Mutating a minibinder against KpsF/GutQ

The target was KpsF/GutQ from Gammaproteobacteria.

Target sequence: MPPASSTTAALVMGDALAVALLDARGFTAEDFAFSHPGGALGRRLLLKVENVMHSGESLPSVQRGTLLRDALLEMTRKGLGMTAIVEADGTLAGIFTDGDLRRTLDRPVDIRQTIIDEVMTLHGKTAHAEMLAAEALKIMEDNKISALVVVDQNDRPVGAFNLQDLLRAGVM

Starting binder sequence: MSEELREEIRRRLREFLEENAGAGTYVILRNLPILYRQFPGVSKRSFLKIFWEVVNEFEEEEEEEEASQ

In silico complex, binder last:
Amino acid sequence: MPPASSTTAALVMGDALAVALLDARGFTAEDFAFSHPGGALGRRLLLKVENVMHSGESLPSVQRGTLLRDALLEMTRKGLGMTAIVEADGTLAGIFTDGDLRRTLDRPVDIRQTIIDEVMTLHGKTAHAEMLAAEALKIMEDNKISALVVVDQNDRPVGAFNLQDLLRAGVM
Amino acid sequence: MSEELREEIRRRLREFLEENAGAGTYVILRNLPILYRQFPGVSKRSFLKIFWEVVNEFEEEEEEEEASQ
């Protein structure tokens, strides 16, 4: 028969993990699953990433190997201050933002010869459609980033948004 | 939980929302866990249930006569 001390140790471990997750994430969409908002404030508190993101033809996206010049045109056309970069199979390869552009242009660069792969951010933070918008903003604040790509379960971009989108939605 | 504790949580949540209702929802949701941690022993679910009751009361302010029934 297992000793009672192993059950006690498991309970203490669970409590410590729960506190750490609350500190790192705050309250999540799952924490609010039983909520029934009756008005505008409640609905704004529960806004999800999918409710604020740009998708479809509004999603800024280029493929690997795209010239920096053409990535900049995509960024301007879509107006979000960023673009996703995708692999041939559609999975996310990276992100390029106005911040990345500013850093790139601090030095001489030929935008007609540089490919986006050379200057994009690898392993950037992403969001998922079912996240609370406030959860996503916490990620952005903690990582000092101004835009996020939204990916599905297969790491394929399905949307994007920036701080201005969150401001317009009343999140900020 | 005791009724006294429940009413204290409600009072603190009402005060919290009055101070923050004009802010973006991020400010509210970012600081809510900080308030929750001031009530050790209260489950997350119980705390959030009370939170939503208070939020709904705020949104019914222009219908105070109905809230008194």

All structures and binding effects described here were predicted by computation, and none is an experimental finding.

The first mutant changed L to Q at position 32, in the binder's second helix, where L32 packed on target F27. This was predicted to weaken binding greatly. No reliable pose emerged, and a polar amide was probably a poor substitute for leucine against an aromatic ring.

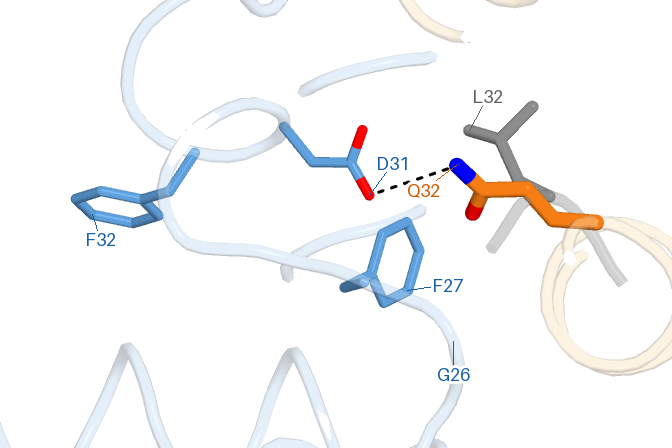
L to Q at binder position 32 near target F27 and F32, with the old side chain gray, the new one orange and target residues blue. These views use one predicted model apiece and draw its polar contacts as dashes; the text follows the consensus of the predictions, so the two can differ.

The next mutant combined T to N at position 25 with R to V at position 30, both in the second helix. T25 packed on target R44 and L45 and made backbone hydrogen bonds with G170 and V171, while R30 formed a salt bridge with target E141. The variant was predicted to bind far worse than the starting design. It had no dependable pose, and the loss could not be assigned to either mutation.

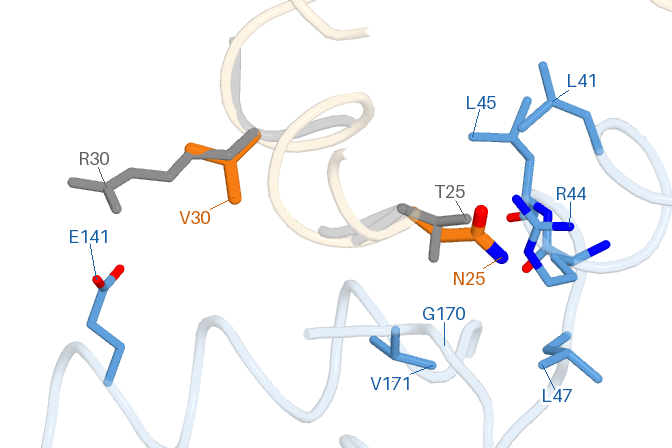
T to N at position 25 and R to V at position 30, laid onto the earlier pose, with target R44, L45, E141, G170 and V171.

In the third helix, R to F at position 45 was paired with W to Y at position 52. Binder R45 lay against target F34, and W52 packed on target F32, S35, P37, G42, L45 and L46, with a hydrogen bond to S35. Relative to the starting design, the predicted interaction was weaker. The pose was uncertain. A tyrosine hydroxyl may have fitted poorly in this largely nonpolar site, but either mutation could have been responsible.

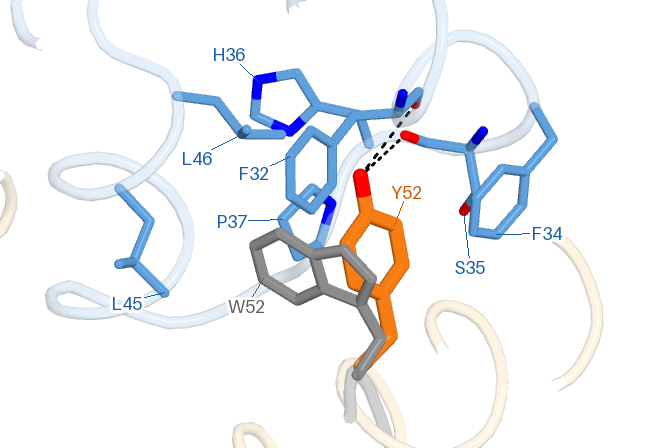
W to Y at position 52, with target F32, S35, P37, L45 and L46.

R to N at position 30 then changed the salt-bridge partner of target E141 on its own. The mutation was expected to lower affinity. N30 only grazed target K138, and binder P33 lost its contact with target L22. Asparagine probably lacked the reach and positive charge to suit the area around E141.

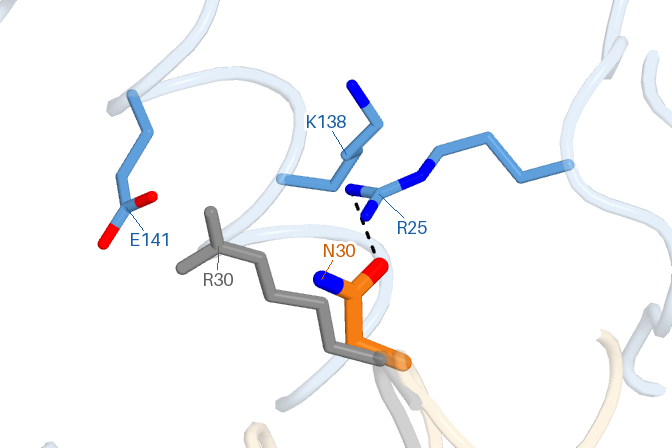
R to N at position 30, with target K138 and E141.

F to M at position 51 replaced a third-helix ring that rested on target F32 and L45. Introduced into the binder, it reduced the predicted affinity. The mutant could not be placed with confidence. Methionine is also hydrophobic, so the bulk or rigidity of the ring may have mattered.

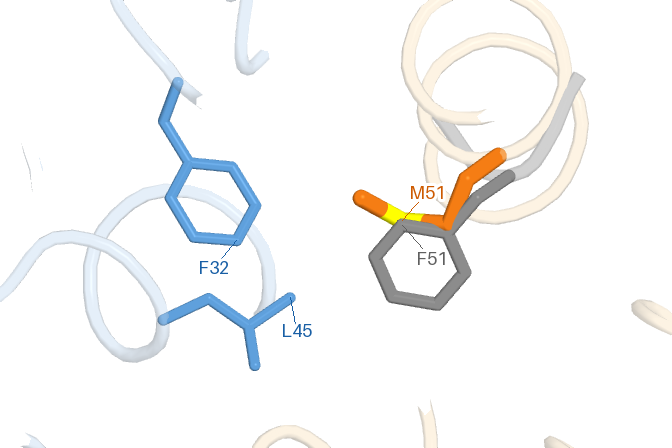
F to M at position 51, with target F32 and L45.

Farther along that helix came E to D at position 59. E59 packed on target G39 and L41 and hydrogen bonded to the backbone of G39, A40 and L41. The mutation tended to improve binding in the predictions, and this mutant became the current lead. D59 kept the packing, while its hydrogen bonds shifted to A40, L41 and G42. These residues begin a target helix, where exposed backbone NH groups welcome a negative charge, and the shorter side chain probably presented its carboxylate to them better.

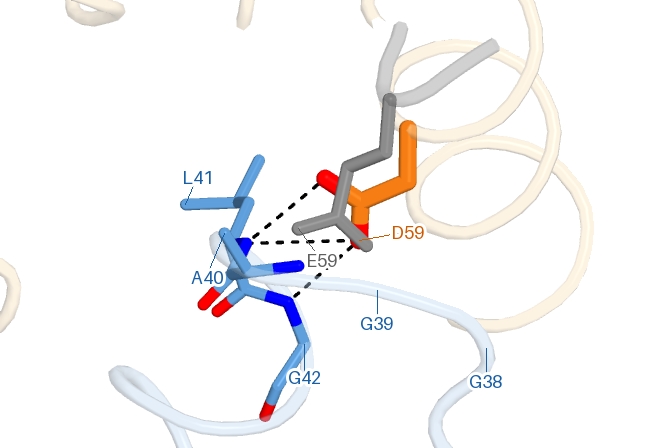
E to D at position 59, with target G39, A40, L41 and G42.

R to K at position 30 was made in this background, where R30 only brushed target E141. The variant was computed to bind about as well as the current lead and was not kept. K30 made no lasting target contact, so a fixed salt bridge seemed unnecessary. Length or positive charge might explain why lysine was tolerated and asparagine was not, though the contacts did not settle this.

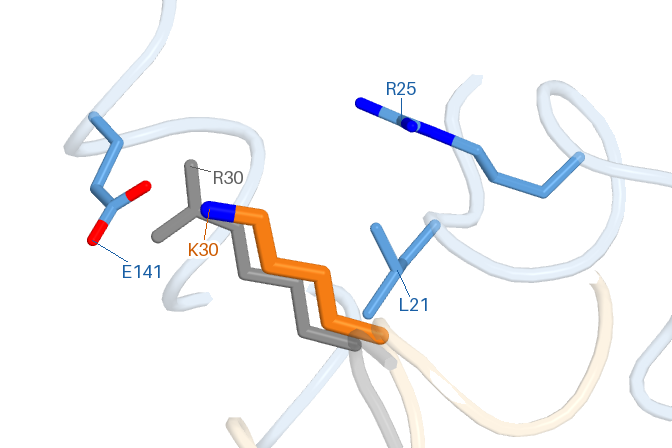
R to K at position 30, with target R25 and E141.

Another mutant joined T to E at position 25 with Y to M at position 26. T25 sat against target R44 and L45 and paired with the backbone of G170 and V171. Y26 packed on target A134, L137, K138, E141 and V171, hydrogen bonding to E141 and the V171 backbone. Relative to the current lead, the modelled interaction was much weaker. No convincing pose was found. Crowding at position 25, loss of the ring at 26, or both may have disturbed the backbone pairing.

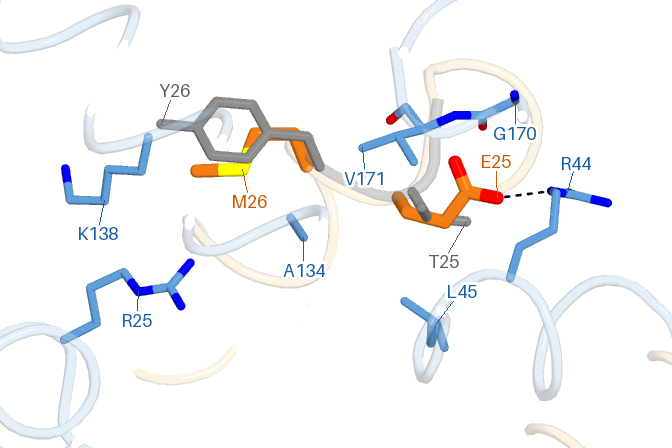
T to E at position 25 and Y to M at position 26, with target R44, L45, A134, K138, G170 and V171.

D to F at position 59 replaced the carboxylate that bonded to the backbone of target A40, L41 and G42. It was expected to lower affinity sharply. The pose was unreliable, probably because a bulky ring could not accept those hydrogen bonds.

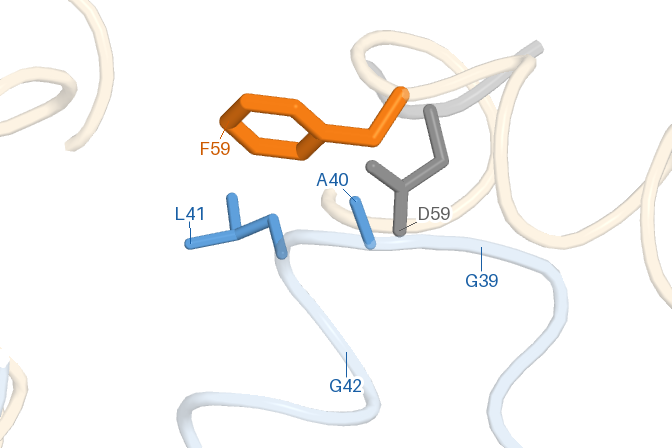
D to F at position 59, laid onto the earlier pose, with target G39, A40, L41 and G42.

A to K at position 23 was combined with I to V at position 28. A23, in a binder loop, lightly touched target R44, and I28, in the second helix, packed on target L45. Together the mutations roughly conserved the predicted affinity, and neither was carried forward. K23 grazed target M172, V28 still packed on L45, and binder A21 gained contact with target L41. Valine apparently retained enough branched hydrophobic bulk.

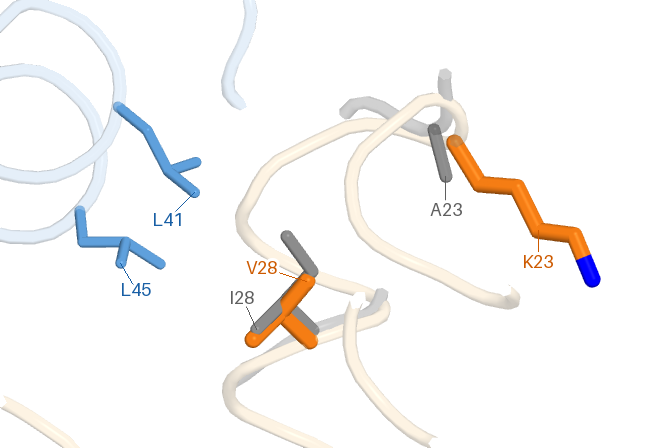
I to V at position 28 and A to K at position 23, with target L41 and L45.

I to A at position 28 shortened the same partner of target L45 further. This was predicted to worsen binding greatly. A28 hardly reached L45, suggesting that a methyl group left a gap that isoleucine or valine could fill.

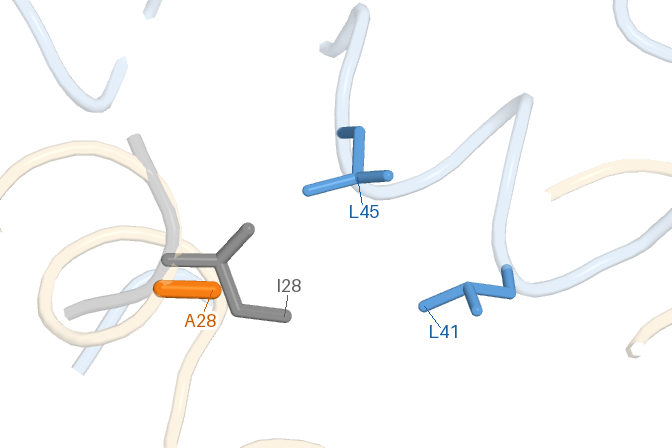
I to A at position 28, with target L41 and L45.

D to M at position 59 again replaced the acid facing the backbone of target A40, L41 and G42. The variant was predicted to bind far worse than the current lead. It had no trustworthy pose. With both phenylalanine and methionine disfavored, the site appeared to need a hydrogen-bonding carboxylate more than hydrophobic packing.

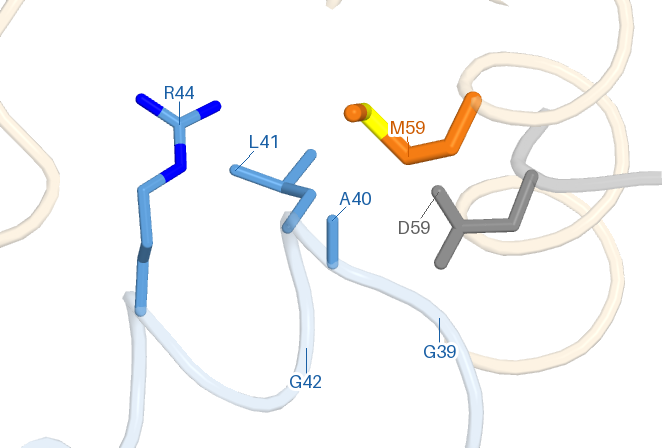
D to M at position 59, with target G39, A40, L41 and G42.

K to H at position 44 altered a third-helix residue that packed on target F27 and D31 and formed a salt bridge with D31. Relative to the current lead, the predicted interaction was about as strong, and the lysine was retained. H44 held no steady target contact, and binder L29 lost touch with target A134. The salt bridge apparently contributed little, perhaps because water competed for its charges.

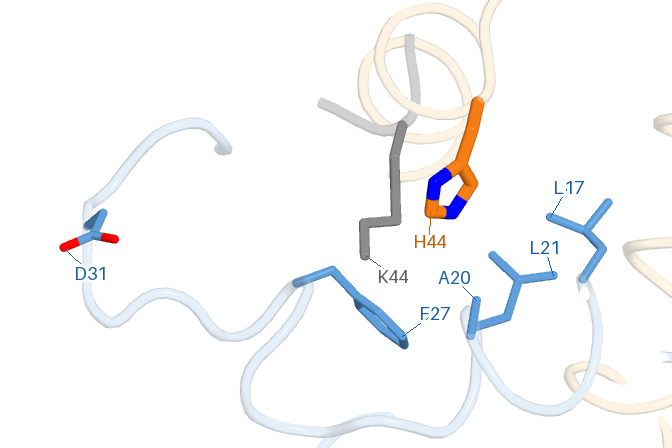
K to H at position 44, with target F27 and D31.

I to E at position 28 was paired with Y to W at position 36, both in the second helix. I28 rested on target L45 and Y36 on target L22. The pair was expected to lower affinity greatly. No reliable pose resulted. A charge against L45 was a plausible cause, given the alanine result, but the tryptophan was not tested alone.

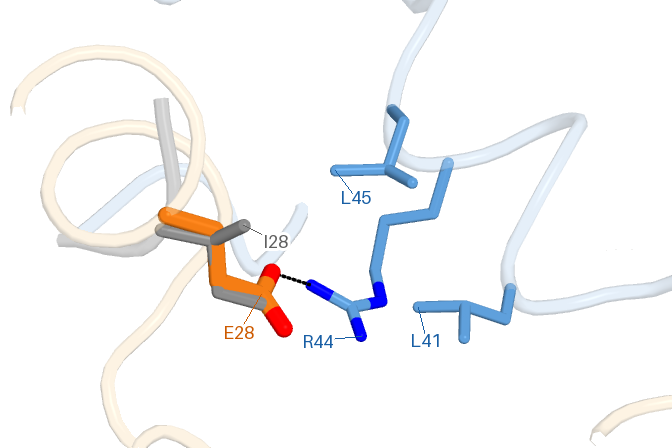
I to E at position 28, with target L41, R44 and L45.

G to Y at position 24 came with P to W at position 33. G24, in the loop, skimmed target G170, V171 and M172, while P33, in the second helix, packed on target L22 and F27. Introduced together, they compromised the predicted affinity. Y24 packed on G170, V171 and M172, and W33 on target D23, R25, G26 and F27. Binder A21, A23 and T25 gained hydrogen bonds to target R44, but packing was lost between binder T25, Y26 and V55 and target R44, A134 and L45, respectively. One or both large rings may have shifted the binder at the expense of its existing fit.

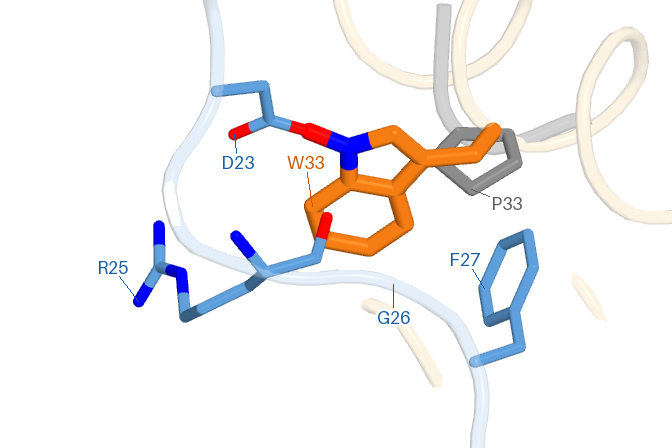
P to W at position 33, with the old binder laid onto the new pose and target D23, R25, G26 and F27.

T to S at position 25 came with P to M at position 33. T25 contacted target R44, L45, G170 and V171, and P33 lay on target L22 and F27. The pair tended to improve modelled binding, and this mutant became the current lead. S25 preserved the packing and backbone bonds of threonine, and M33 packed on target G26 and F27. Binder A21 and A23 gained backbone hydrogen bonds to target R44, and binder L17 reached target L41, while binder L29 and F51 lost contact with target A134 and F32, respectively. A smaller residue at 25 may have let the loop settle, or replacing proline may have eased the helix, but neither effect was isolated.

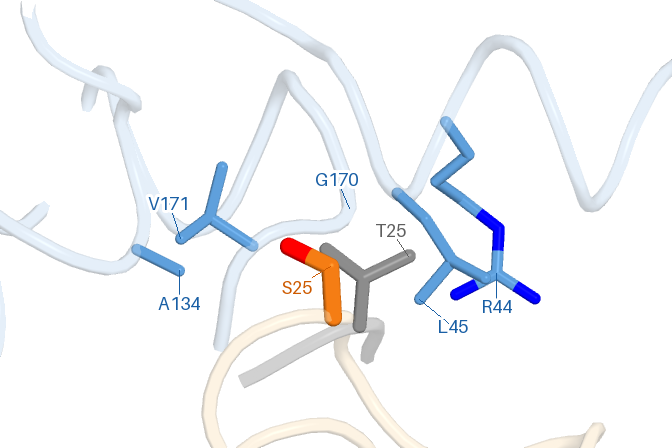
T to S at position 25, with target R44, L45, G170 and V171.

W to F at position 52 changed a ring that now packed on target F32, S35, H36, P37, G42 and L46 and hydrogen bonded to the H36 backbone. The variant was predicted to bind better and became the current lead. F52 gave up the H36 contacts, kept the others and added target L45. Binder D59 gained packing and a backbone hydrogen bond with target A40, while binder L17 left target L41. The smaller, wholly nonpolar ring may have seated the third helix better, and the indole hydrogen bond seemed dispensable.

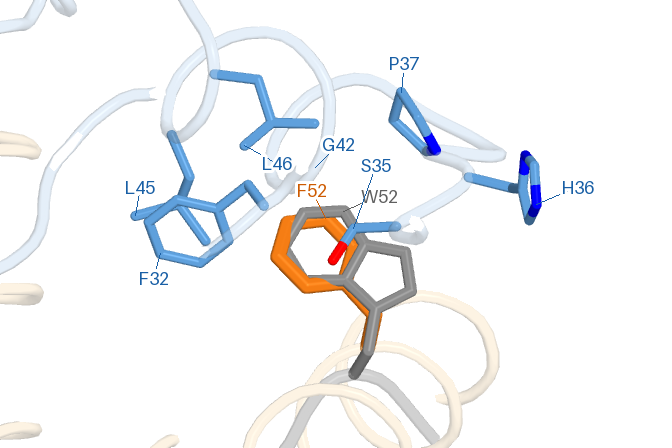
W to F at position 52, with target F32, S35, H36, P37, G42, L45 and L46.

That mutant was the best overall, with a confidently modelled interface and far better predicted binding than the start. It carried T to S at position 25, P to M at position 33, W to F at position 52 and E to D at position 59.

Final binder sequence: MSEELREEIRRRLREFLEENAGAGSYVILRNLMILYRQFPGVSKRSFLKIFFEVVNEFDEEEEEEEASQ

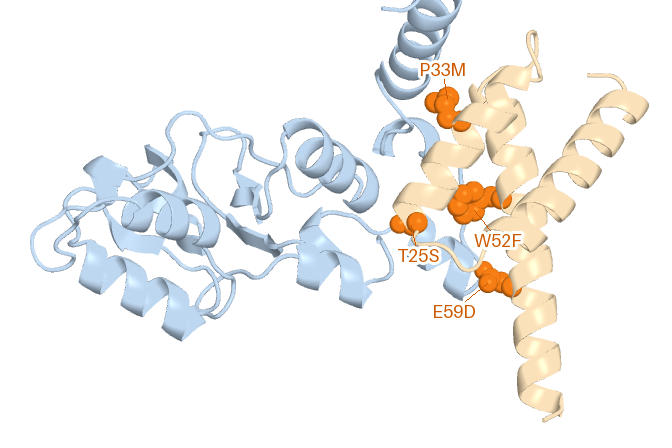
The final complex, with the target pale blue, the binder pale orange and side chains that differ from the start as orange spheres.

The predictions favored a binder that covered target F27, F32 and L45 with hydrophobic side chains: leucine at binder position 32, isoleucine or valine at 28, and phenylalanine at 51 and 52. L29 and L48 also lay on this surface but were never varied. At position 59 they favored an acid, aspartate over glutamate, against the backbone of target A40 to G42. The best design also paired S25 and Y26 with the backbone of target G170 and V171 and placed M33 on target F27, although these positions changed only in double mutants. Position 30 accepted arginine or lysine, and the salt bridge from position 44 appeared optional.

The single mutations argued against glutamine at binder position 32, alanine at 28, asparagine at 30, methionine at 51 and hydrophobic residues at 59. Less certainly, the double mutants argued against larger polar residues at 25, losing the ring at 26, a charge at 28, tyrosine at 52, and bulky rings at 24 and 33 together.